A lone tryptophan, the only one in its chain, sat on a helix of the target, a TerB family tellurite resistance protein from Sphingobacteriaceae. It belonged to a site that combined aliphatic and charged helical residues with aspartate-rich loops. The binder was a nanobody, a single antibody domain with three binding loops, CDR1, CDR2 and CDR3.

Target sequence: MLKRDSLTAQMQQLSHTLAKVKRLIIEDHEPKALEEVIYTLEHYYGTSQKALVAISTDVFMDQIREQAYKAEELNMLAAFLDELAGLNDDEETRKNLWAKVIALYDFIEEEFQTLSFDHIARRNILVRALGME

Starting nanobody sequence: QLQLVESGGGLVQAGGSMRLSCAASGTILTVDIGWHRQAPGKQRELVAKIRGTSTDYDDSVKGRFTISRDNTKNTVYLQMNSLKVEDTAVYYCAAIRYAPGYHEYWGQGTQVTVSS

Computed backbone of the complex, before any changes:
């Protein structure tokens, strides 16, 4: 009970942070949005952009499989990686991060046997952006 | 909300040159930005785009048109050389933000008319 309530509170906090990130980007406050994304990745997920781009999608997913994350935690990770990719002007970095977002969506669907219209729609947009039709 | 304002269009004789400018109200570092055109009776088509350090051109304008950007002024340029009558169109500046969500931003358009 207490752990489930604590996870719920943590995911609500991350959801509020994600909403803040999205508003900051739209309002042209991208450096502040990037600060929020970096902080979240470091302090909740123990990772960084440098660490992420240094490994392939396959290696990343092997690490994910070992971490026993809940579906909501993976949903939030994918969302923050998506925003991090959008905040990068380097095409190779964006492609690297978006490939990981797609892989997370596929993993969530298969591992937890769930379908999300939001994930399906977003995956289709990202596949087109990556030229992977 | 990113706003885009085109300038530099007008009338030019075939074989001539023209430069279009697109001033953005915010950073263009994190968007795909470029030019589309719509000739009378035709569908709007991509002309050129710039993404990071990469540029991409429609085959019909390769070698004649050059896209460039000035990130300090948040401005994108289309240098159009060796203009042909078939280049006559309304030229639109457009930007795509892929995150958050998906957002397309369009300018009002600027007319380019190439006379023979």
């Amino acid at each position: 009970m207490l752990k489930r309530d604590s996870l719920t509170a943590q995911m609500q906090q991350l959801s509020h942070t994600l909403a803040k990130v999205k508003r900051l980007i739209i309002e042209d406050h991208e450096p502040k949005a990037l600060e929020e994304v970096i902080y979240t990745l470091e302090h909740y997920y123990g990772t960084s952009q440098k660490a992420l781009v240094a490994i392939s999608t396959d290696v990343f997913m092997d690490q994910i499989r070992e971490q026993a994350y809940k579906a909501e935690e993976l949903n939030m990770l994918a969302a923050f990686l998506d925003e991090l990719a959008g905040l990068n002007d380097d095409e190779e970095t964006r492609k690297n991060l978006w490939a990981k977002v797609i892989a997370l969506y596929d993993f969530i669907e298969e591992e937890f046997q769930t379908l999300s219209f939001d994930h399906i729609a977003r995956r289709n947009i990202l596949v087109r952006a990556l030229g992977m039709e | 909300q990113l706003q885009l304002v085109e300038s530099g269009g007008g009338l030019v004789q075939a074989g001539g040159s023209m430069r279009l400018s697109c001033a953005a109200s915010g950073t263009i570092l994190t968007v795909d930005i470029g030019w589309h055109r719509q000739a009378p009776g035709k569908q709007r088509e991509l002309v050129a785009k710039i993404r990071g350090t990469s540029t991409d051109y429609d085959d019909s304008v390769k070698g004649r048109f050059t896209i460039s950007r000035d990130n300090t002024k948040n401005t994108v340029y289309l240098q159009m050389n060796s203009l042909k009558v078939e280049d006559t169109a309304v030229y639109y500046c457009a930007a795509i933000r892929y995150a958050p969500g998906y957002h397309e931003y369009w300018g009002q358009g600027t007319q380019v008319t190439v006379s023979s």

All structures and effects on binding were computed, not measured, and reflect how a structure prediction model judged the interface. Residues are numbered sequentially along each chain, not by an antibody convention. Each step made one substitution in the best design so far, called the reference, which at first was the starting nanobody.

Step 1 was R51F, in CDR2. The binder's Arg51 lay against the target's Arg94, bringing positive charges close together. The variant was predicted to bind worse and was set aside. It could not be placed on the target with confidence, so no contacts were available to explain the result. Removing an apparent charge repulsion was not enough to improve this design.

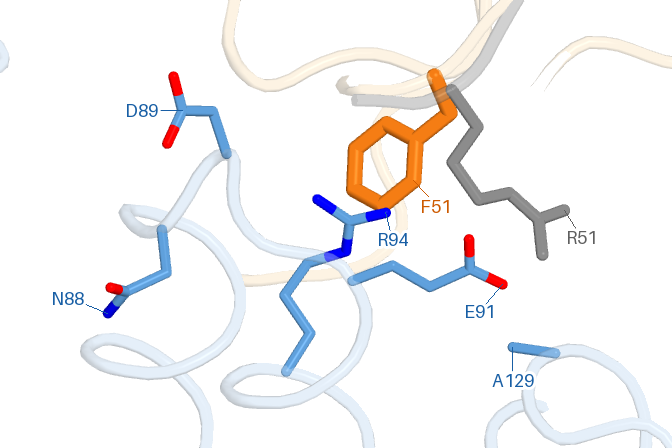
R51F superimposed on the reference pose, with the old side chain in gray, the new one in orange, and target residues including Asp89, Glu91 and Arg94 in blue. Only one of the repeated predictions is pictured each time, with dashes for its possible hydrogen bonds; the text counts only contacts that most of the models share.

Step 2, R97L, moved to CDR3, where Arg97 rested against the target's Ile25 and formed a salt bridge with its Glu30. Computed binding went down, and the model gave no reliable arrangement of the complex. Leucine can offer a greasy surface to an isoleucine but cannot pair with a carboxylate, so the loss of arginine's charge or reach may have been responsible. Arg97 stayed.

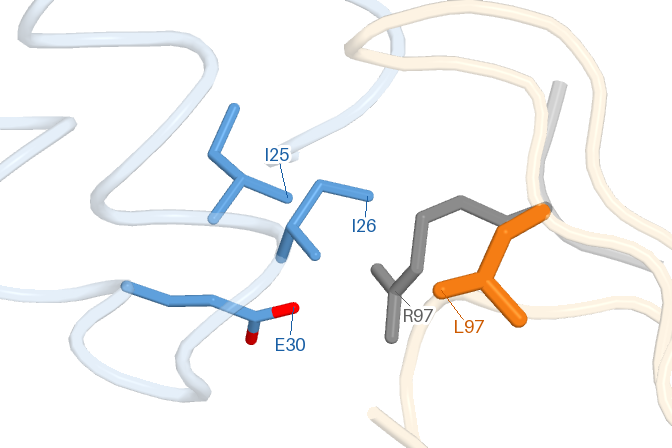
R97L laid onto the reference pose, beside the target's Ile25, Ile26 and Glu30.

In step 3, Y98F removed the hydroxyl from a CDR3 tyrosine. Tyr98 packed against the target's tryptophan, Trp98, and against Ala129, while its backbone formed a hydrogen bond with the target's Arg122. The substitution was computed to be unfavorable and was dropped. The binding geometry became uncertain, although phenylalanine retains both the ring and the backbone. This suggested that the hydroxyl mattered, but the contacts did not show why.

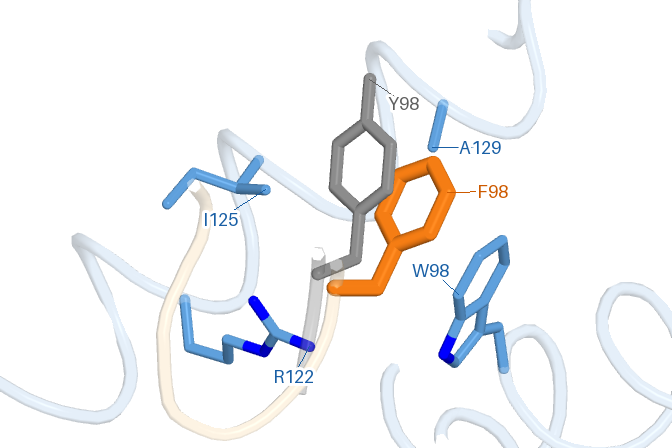
Y98F with the target's Trp98, Arg122, Ile125 and Ala129.

Step 4 introduced G26R in CDR1, at a glycine that only grazed the target's Asp28. Predicted binding was essentially unchanged, and the reference was retained. The new arginine packed against Asp28 and formed a salt bridge with it. Elsewhere, the binder's Arg51 and Arg69 gained salt bridges to the target's Asp89, while Arg97 lost its bridge to Glu30. The gains and the loss may have offset each other. Exposed ion pairs also tend to be worth less than they appear, because each partner must shed some water to form them.

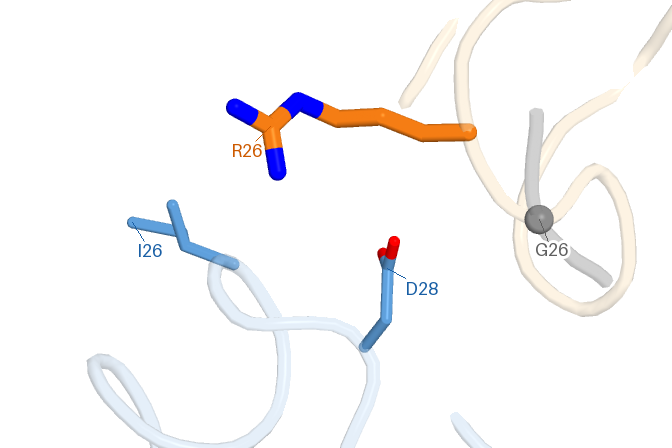
G26R near the target's Ile26 and Asp28.

Step 5 tested R97H, again replacing the arginine that touched Ile25 and paired with Glu30 on the target. Predicted binding was reduced, and the substitution was discarded. No dependable pose emerged. Histidine is polar, but it is shorter than arginine and mostly uncharged at neutral pH, so polarity alone seemed a poor replacement for a long, positive side chain.

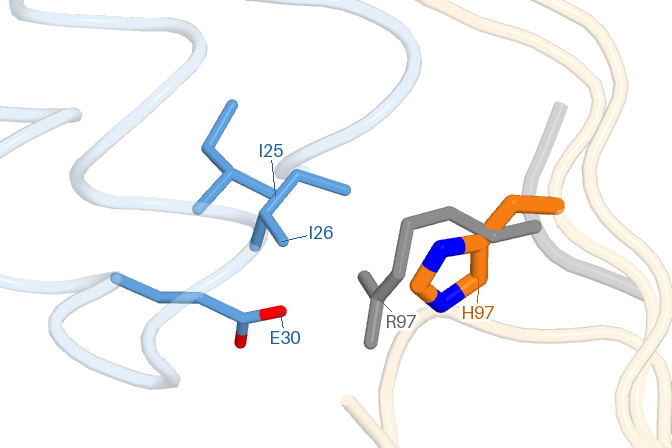
R97H overlaid on the reference pose, with the target's Ile25, Ile26 and Glu30.

Step 6 was T27V, at a CDR1 threonine in light contact with the target's Asp28 and Glu30. This variant was predicted to bind worse, so Thr27 remained. The model could not settle on a position for the nanobody. Valine has nearly the shape of threonine but carries a methyl group in place of the hydroxyl, and a wholly nonpolar side chain plausibly suited these acidic neighbors less well.

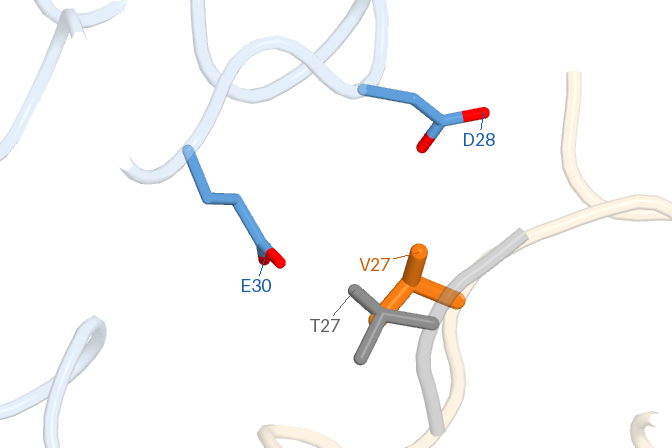
T27V beside the target's Asp28 and Glu30.

In step 7, R97M put a long, flexible, neutral side chain where arginine had met the target's Ile25 and Glu30. Computed binding fell, leaving the reference as it was, and the variant's placement was again uncertain. Methionine comes closer to arginine's reach than leucine or histidine does. Taken together, these replacements pointed to the charged guanidinium group as the likely missing feature.

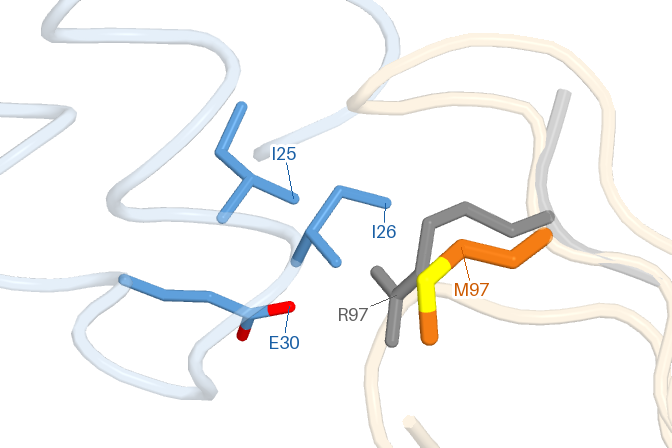
R97M superimposed on the reference pose, near the target's Ile25, Ile26 and Glu30.

Step 8, P100A, changed a CDR3 proline that sat against Lys22, Ile25 and Ile26 on a target helix. The variant was predicted to bind far better and became the reference. Ala100 kept all of those contacts and added a backbone hydrogen bond to the target's Glu83. Its neighbor Ala99 now packed against the target's Ile25 and Gly86, while Arg97 lost its packing against Ile25. Proline has no amide hydrogen to donate, and its ring restricts the backbone. Alanine probably helped both by supplying that donor and by letting the loop settle more closely onto the target.

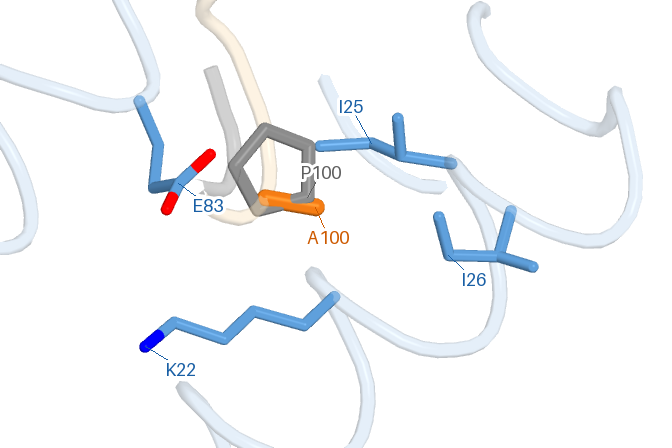
P100A among the target's Lys22, Ile25, Ile26 and Glu83.

Step 9 enlarged the same residue with A100V. The alanine had touched the target's Lys22, Ile25 and Ile26 and bonded through its backbone to Glu83. Predicted binding was sharply reduced, and alanine was kept. Valine preserved these local contacts, and the binder's Thr27 gained packing against Asp28, but other parts of the interface loosened. The binder's Thr30 lost its contact with Leu87, Arg51 lost a salt bridge that it made to Glu91 in the reference, and His103 came away from Ile26. The bulkier, branched side chain may have shifted the whole nanobody, a cost that inspecting position 100 alone would have missed.

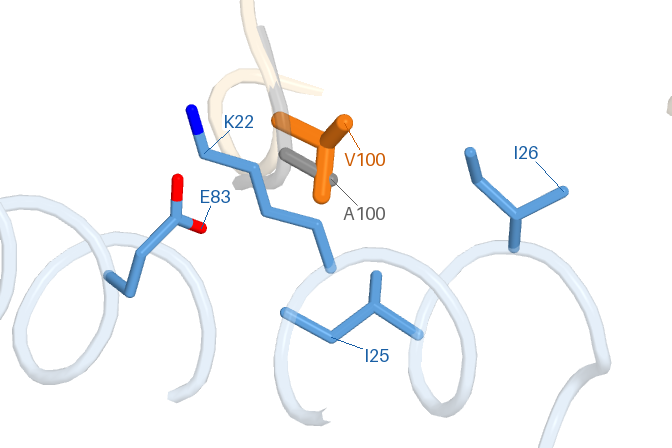
A100V with the target's Lys22, Ile25, Ile26 and Glu83.

Step 10 was H103V, at the CDR3 histidine that leaned on the target's Ile26. The substitution was computed to be strongly unfavorable and was not carried forward. It yielded no trustworthy model of the complex. Valine might seem a natural partner for isoleucine, but its short, forked side chain may have been unable to reproduce the reach and flat face of the histidine ring.

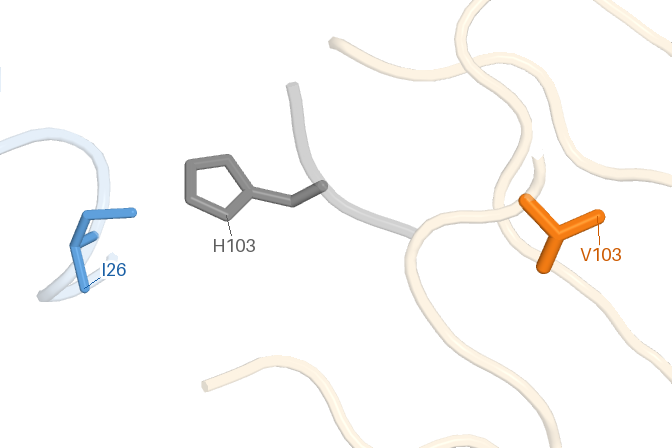
H103V laid onto the reference pose, next to the target's Ile26.

Step 11, A100D, placed a negative charge where alanine met the target's Lys22, Ile25, Ile26 and Glu83. Computed binding went down steeply, so Ala100 again stayed, and the variant had no well-defined pose. Aspartate could in principle pair with Lys22, but it would also sit against the isoleucines and near the like charge of Glu83. Together with the valine result, this suggested a position with little tolerance for anything larger than alanine.

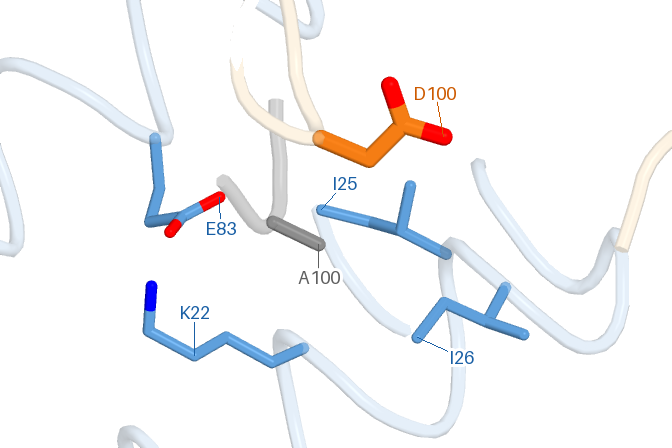
A100D near the target's Lys22, Ile25, Ile26 and Glu83.

Step 12 returned to CDR1 with L29Y. Leu29 made only glancing contact with Asp89, in an acidic loop of the target. Predicted binding stayed about the same, and the reference did not change. Tyrosine packed against Asp89, and the binder's Thr27 gained backbone and side-chain hydrogen bonds to Asp28, but Arg51 lost its salt bridge to Glu91. The larger ring appeared to trade one set of contacts for another without a net benefit.

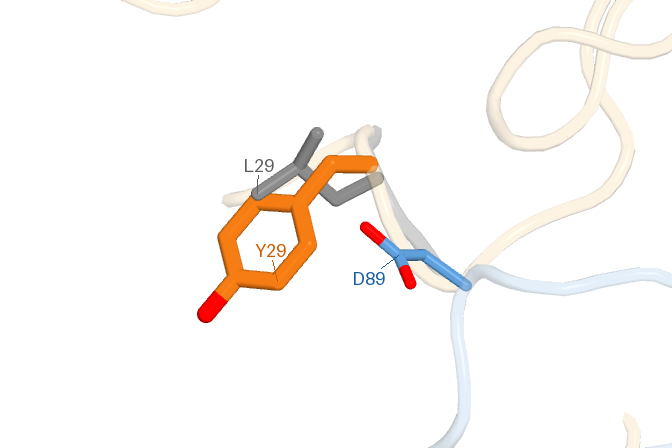
L29Y beside the target's Asp89.

In step 13, L29R replaced the same leucine at the edge of the target's Asp89. Predicted binding was improved, and this variant, carrying P100A+L29R, became the reference. Arg29 packed against Asp89 and formed salt bridges with both Asp89 and Glu30, while the backbone of the binder's Thr27 gained a hydrogen bond to Asp28. Tyrosine had supplied similar packing and the same backbone bond without improving the prediction, so charge complementarity was the likeliest source of the gain.

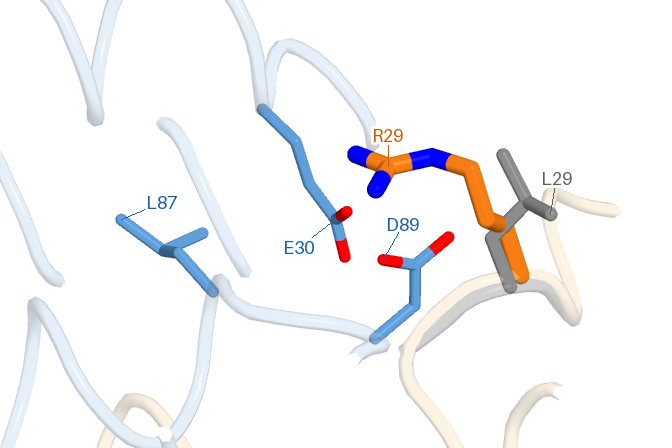
L29R with the target's Glu30, Leu87 and Asp89.

Step 14, R97G, removed the side chain of Arg97, which in this reference only brushed the target's Ile25 and Ile26. The variant was predicted to bind worse and was set aside. Glycine made no consistent contact with the target, and the binder's Ala100 lost its packing against Ile26. Because Arg97 no longer paired with Glu30, that salt bridge could not explain the decline. Arginine may also have supported the shape of CDR3, which a flexible glycine would loosen, or contributed a generally favorable charge near an acidic surface.

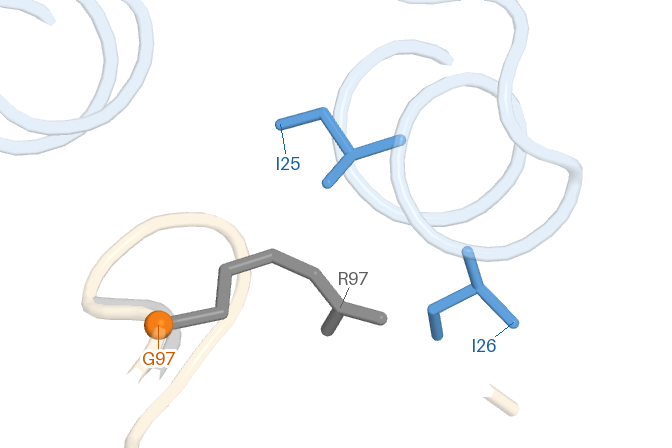
R97G near the target's Ile25 and Ile26.

Step 15 applied R51F to the reference containing Ala100 and Arg29. Here Arg51 lay against the target's Glu91 and Arg94, forming a salt bridge with the first and facing a like charge in the second. Computed binding went up, and the variant became the reference. Phe51 packed across the target's Asp89, Asp90, Glu91 and Arg94. Charged residues also have carbon surfaces, and a neutral ring could cover these without repelling Arg94, which apparently outweighed the lost salt bridge. The same substitution had been unfavorable in step 1. Perhaps the ring was useful only once the other loops held the nanobody firmly in place.

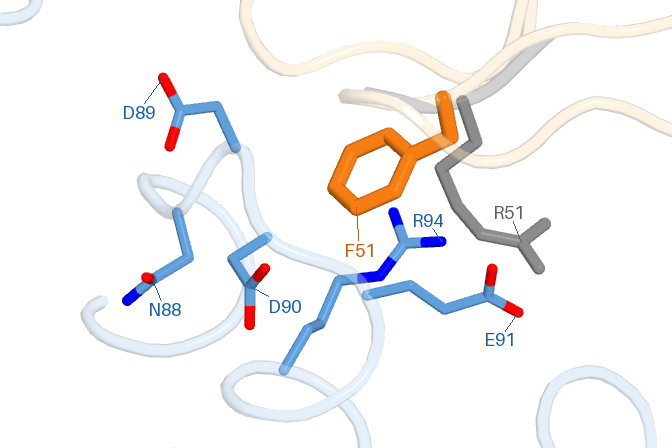
R51F among the target's Asn88, Asp89, Asp90, Glu91 and Arg94.

Step 16 was S54T, at a CDR2 serine that formed a hydrogen bond with the target's Glu91. The substitution was computed to be roughly neutral, and serine was retained. Threonine kept the hydrogen bond and added packing against Glu91, so its extra methyl group seemed to be accommodated while contributing little.

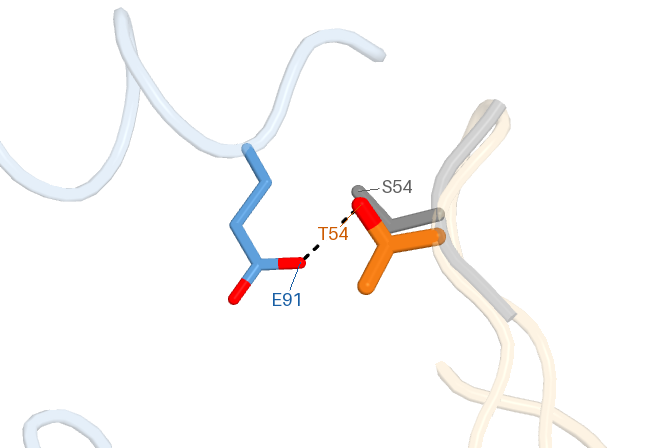
S54T beside the target's Glu91.

The best design of the series carried L29R+R51F+P100A, one substitution in each binding loop, and was predicted to bind far better than the starting nanobody, with a confidently modeled interface.

Final nanobody sequence: QLQLVESGGGLVQAGGSMRLSCAASGTIRTVDIGWHRQAPGKQRELVAKIFGTSTDYDDSVKGRFTISRDNTKNTVYLQMNSLKVEDTAVYYCAAIRYAAGYHEYWGQGTQVTVSS

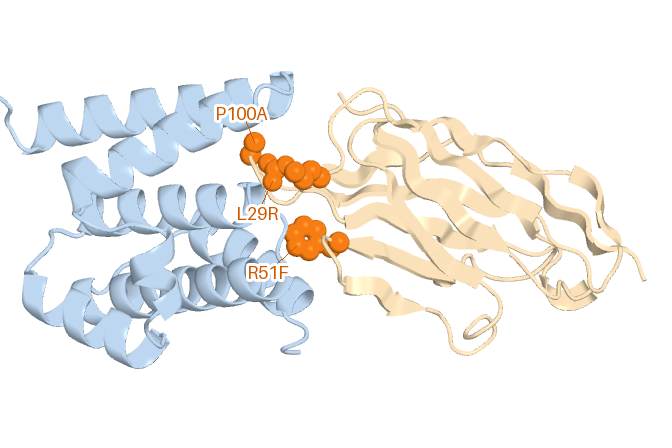
The whole final complex, with the target in pale blue, the binder in pale orange, and the side chains changed by L29R+R51F+P100A as orange spheres.

Against this target, the predictions favored a CDR3 that fitted closely over the helical, largely hydrophobic part of the site. Binder position 100 called for a small side chain against Lys22, Ile25 and Ile26, with a backbone free to bond to Glu83, and Ala99 lay beside it on Ile25 and Gly86. Rings covered the nearby surface: Tyr98 on the target's Trp98, Ile125 and Ala129, and Tyr102 on Ile125. The backbones of Tyr98 and Gly101 engaged the target's Arg122.

Toward the acidic part of the site, the predictions favored arginine at binder position 29, bridging Glu30 and Asp89, and phenylalanine at position 51 once Ala100 and Arg29 were present. Small hydroxyl-bearing binder residues lined this region, with Thr27 at Asp28, Thr30 at Glu30, and serine or threonine at position 54 bonding to Glu91, while the binder's Asp32 paired with the target's Arg94. The predictions disfavored proline, valine or aspartate at position 100, valine at 27 or 103, phenylalanine at 98, and every tested replacement of Arg97, even when that arginine made little direct contact with the target.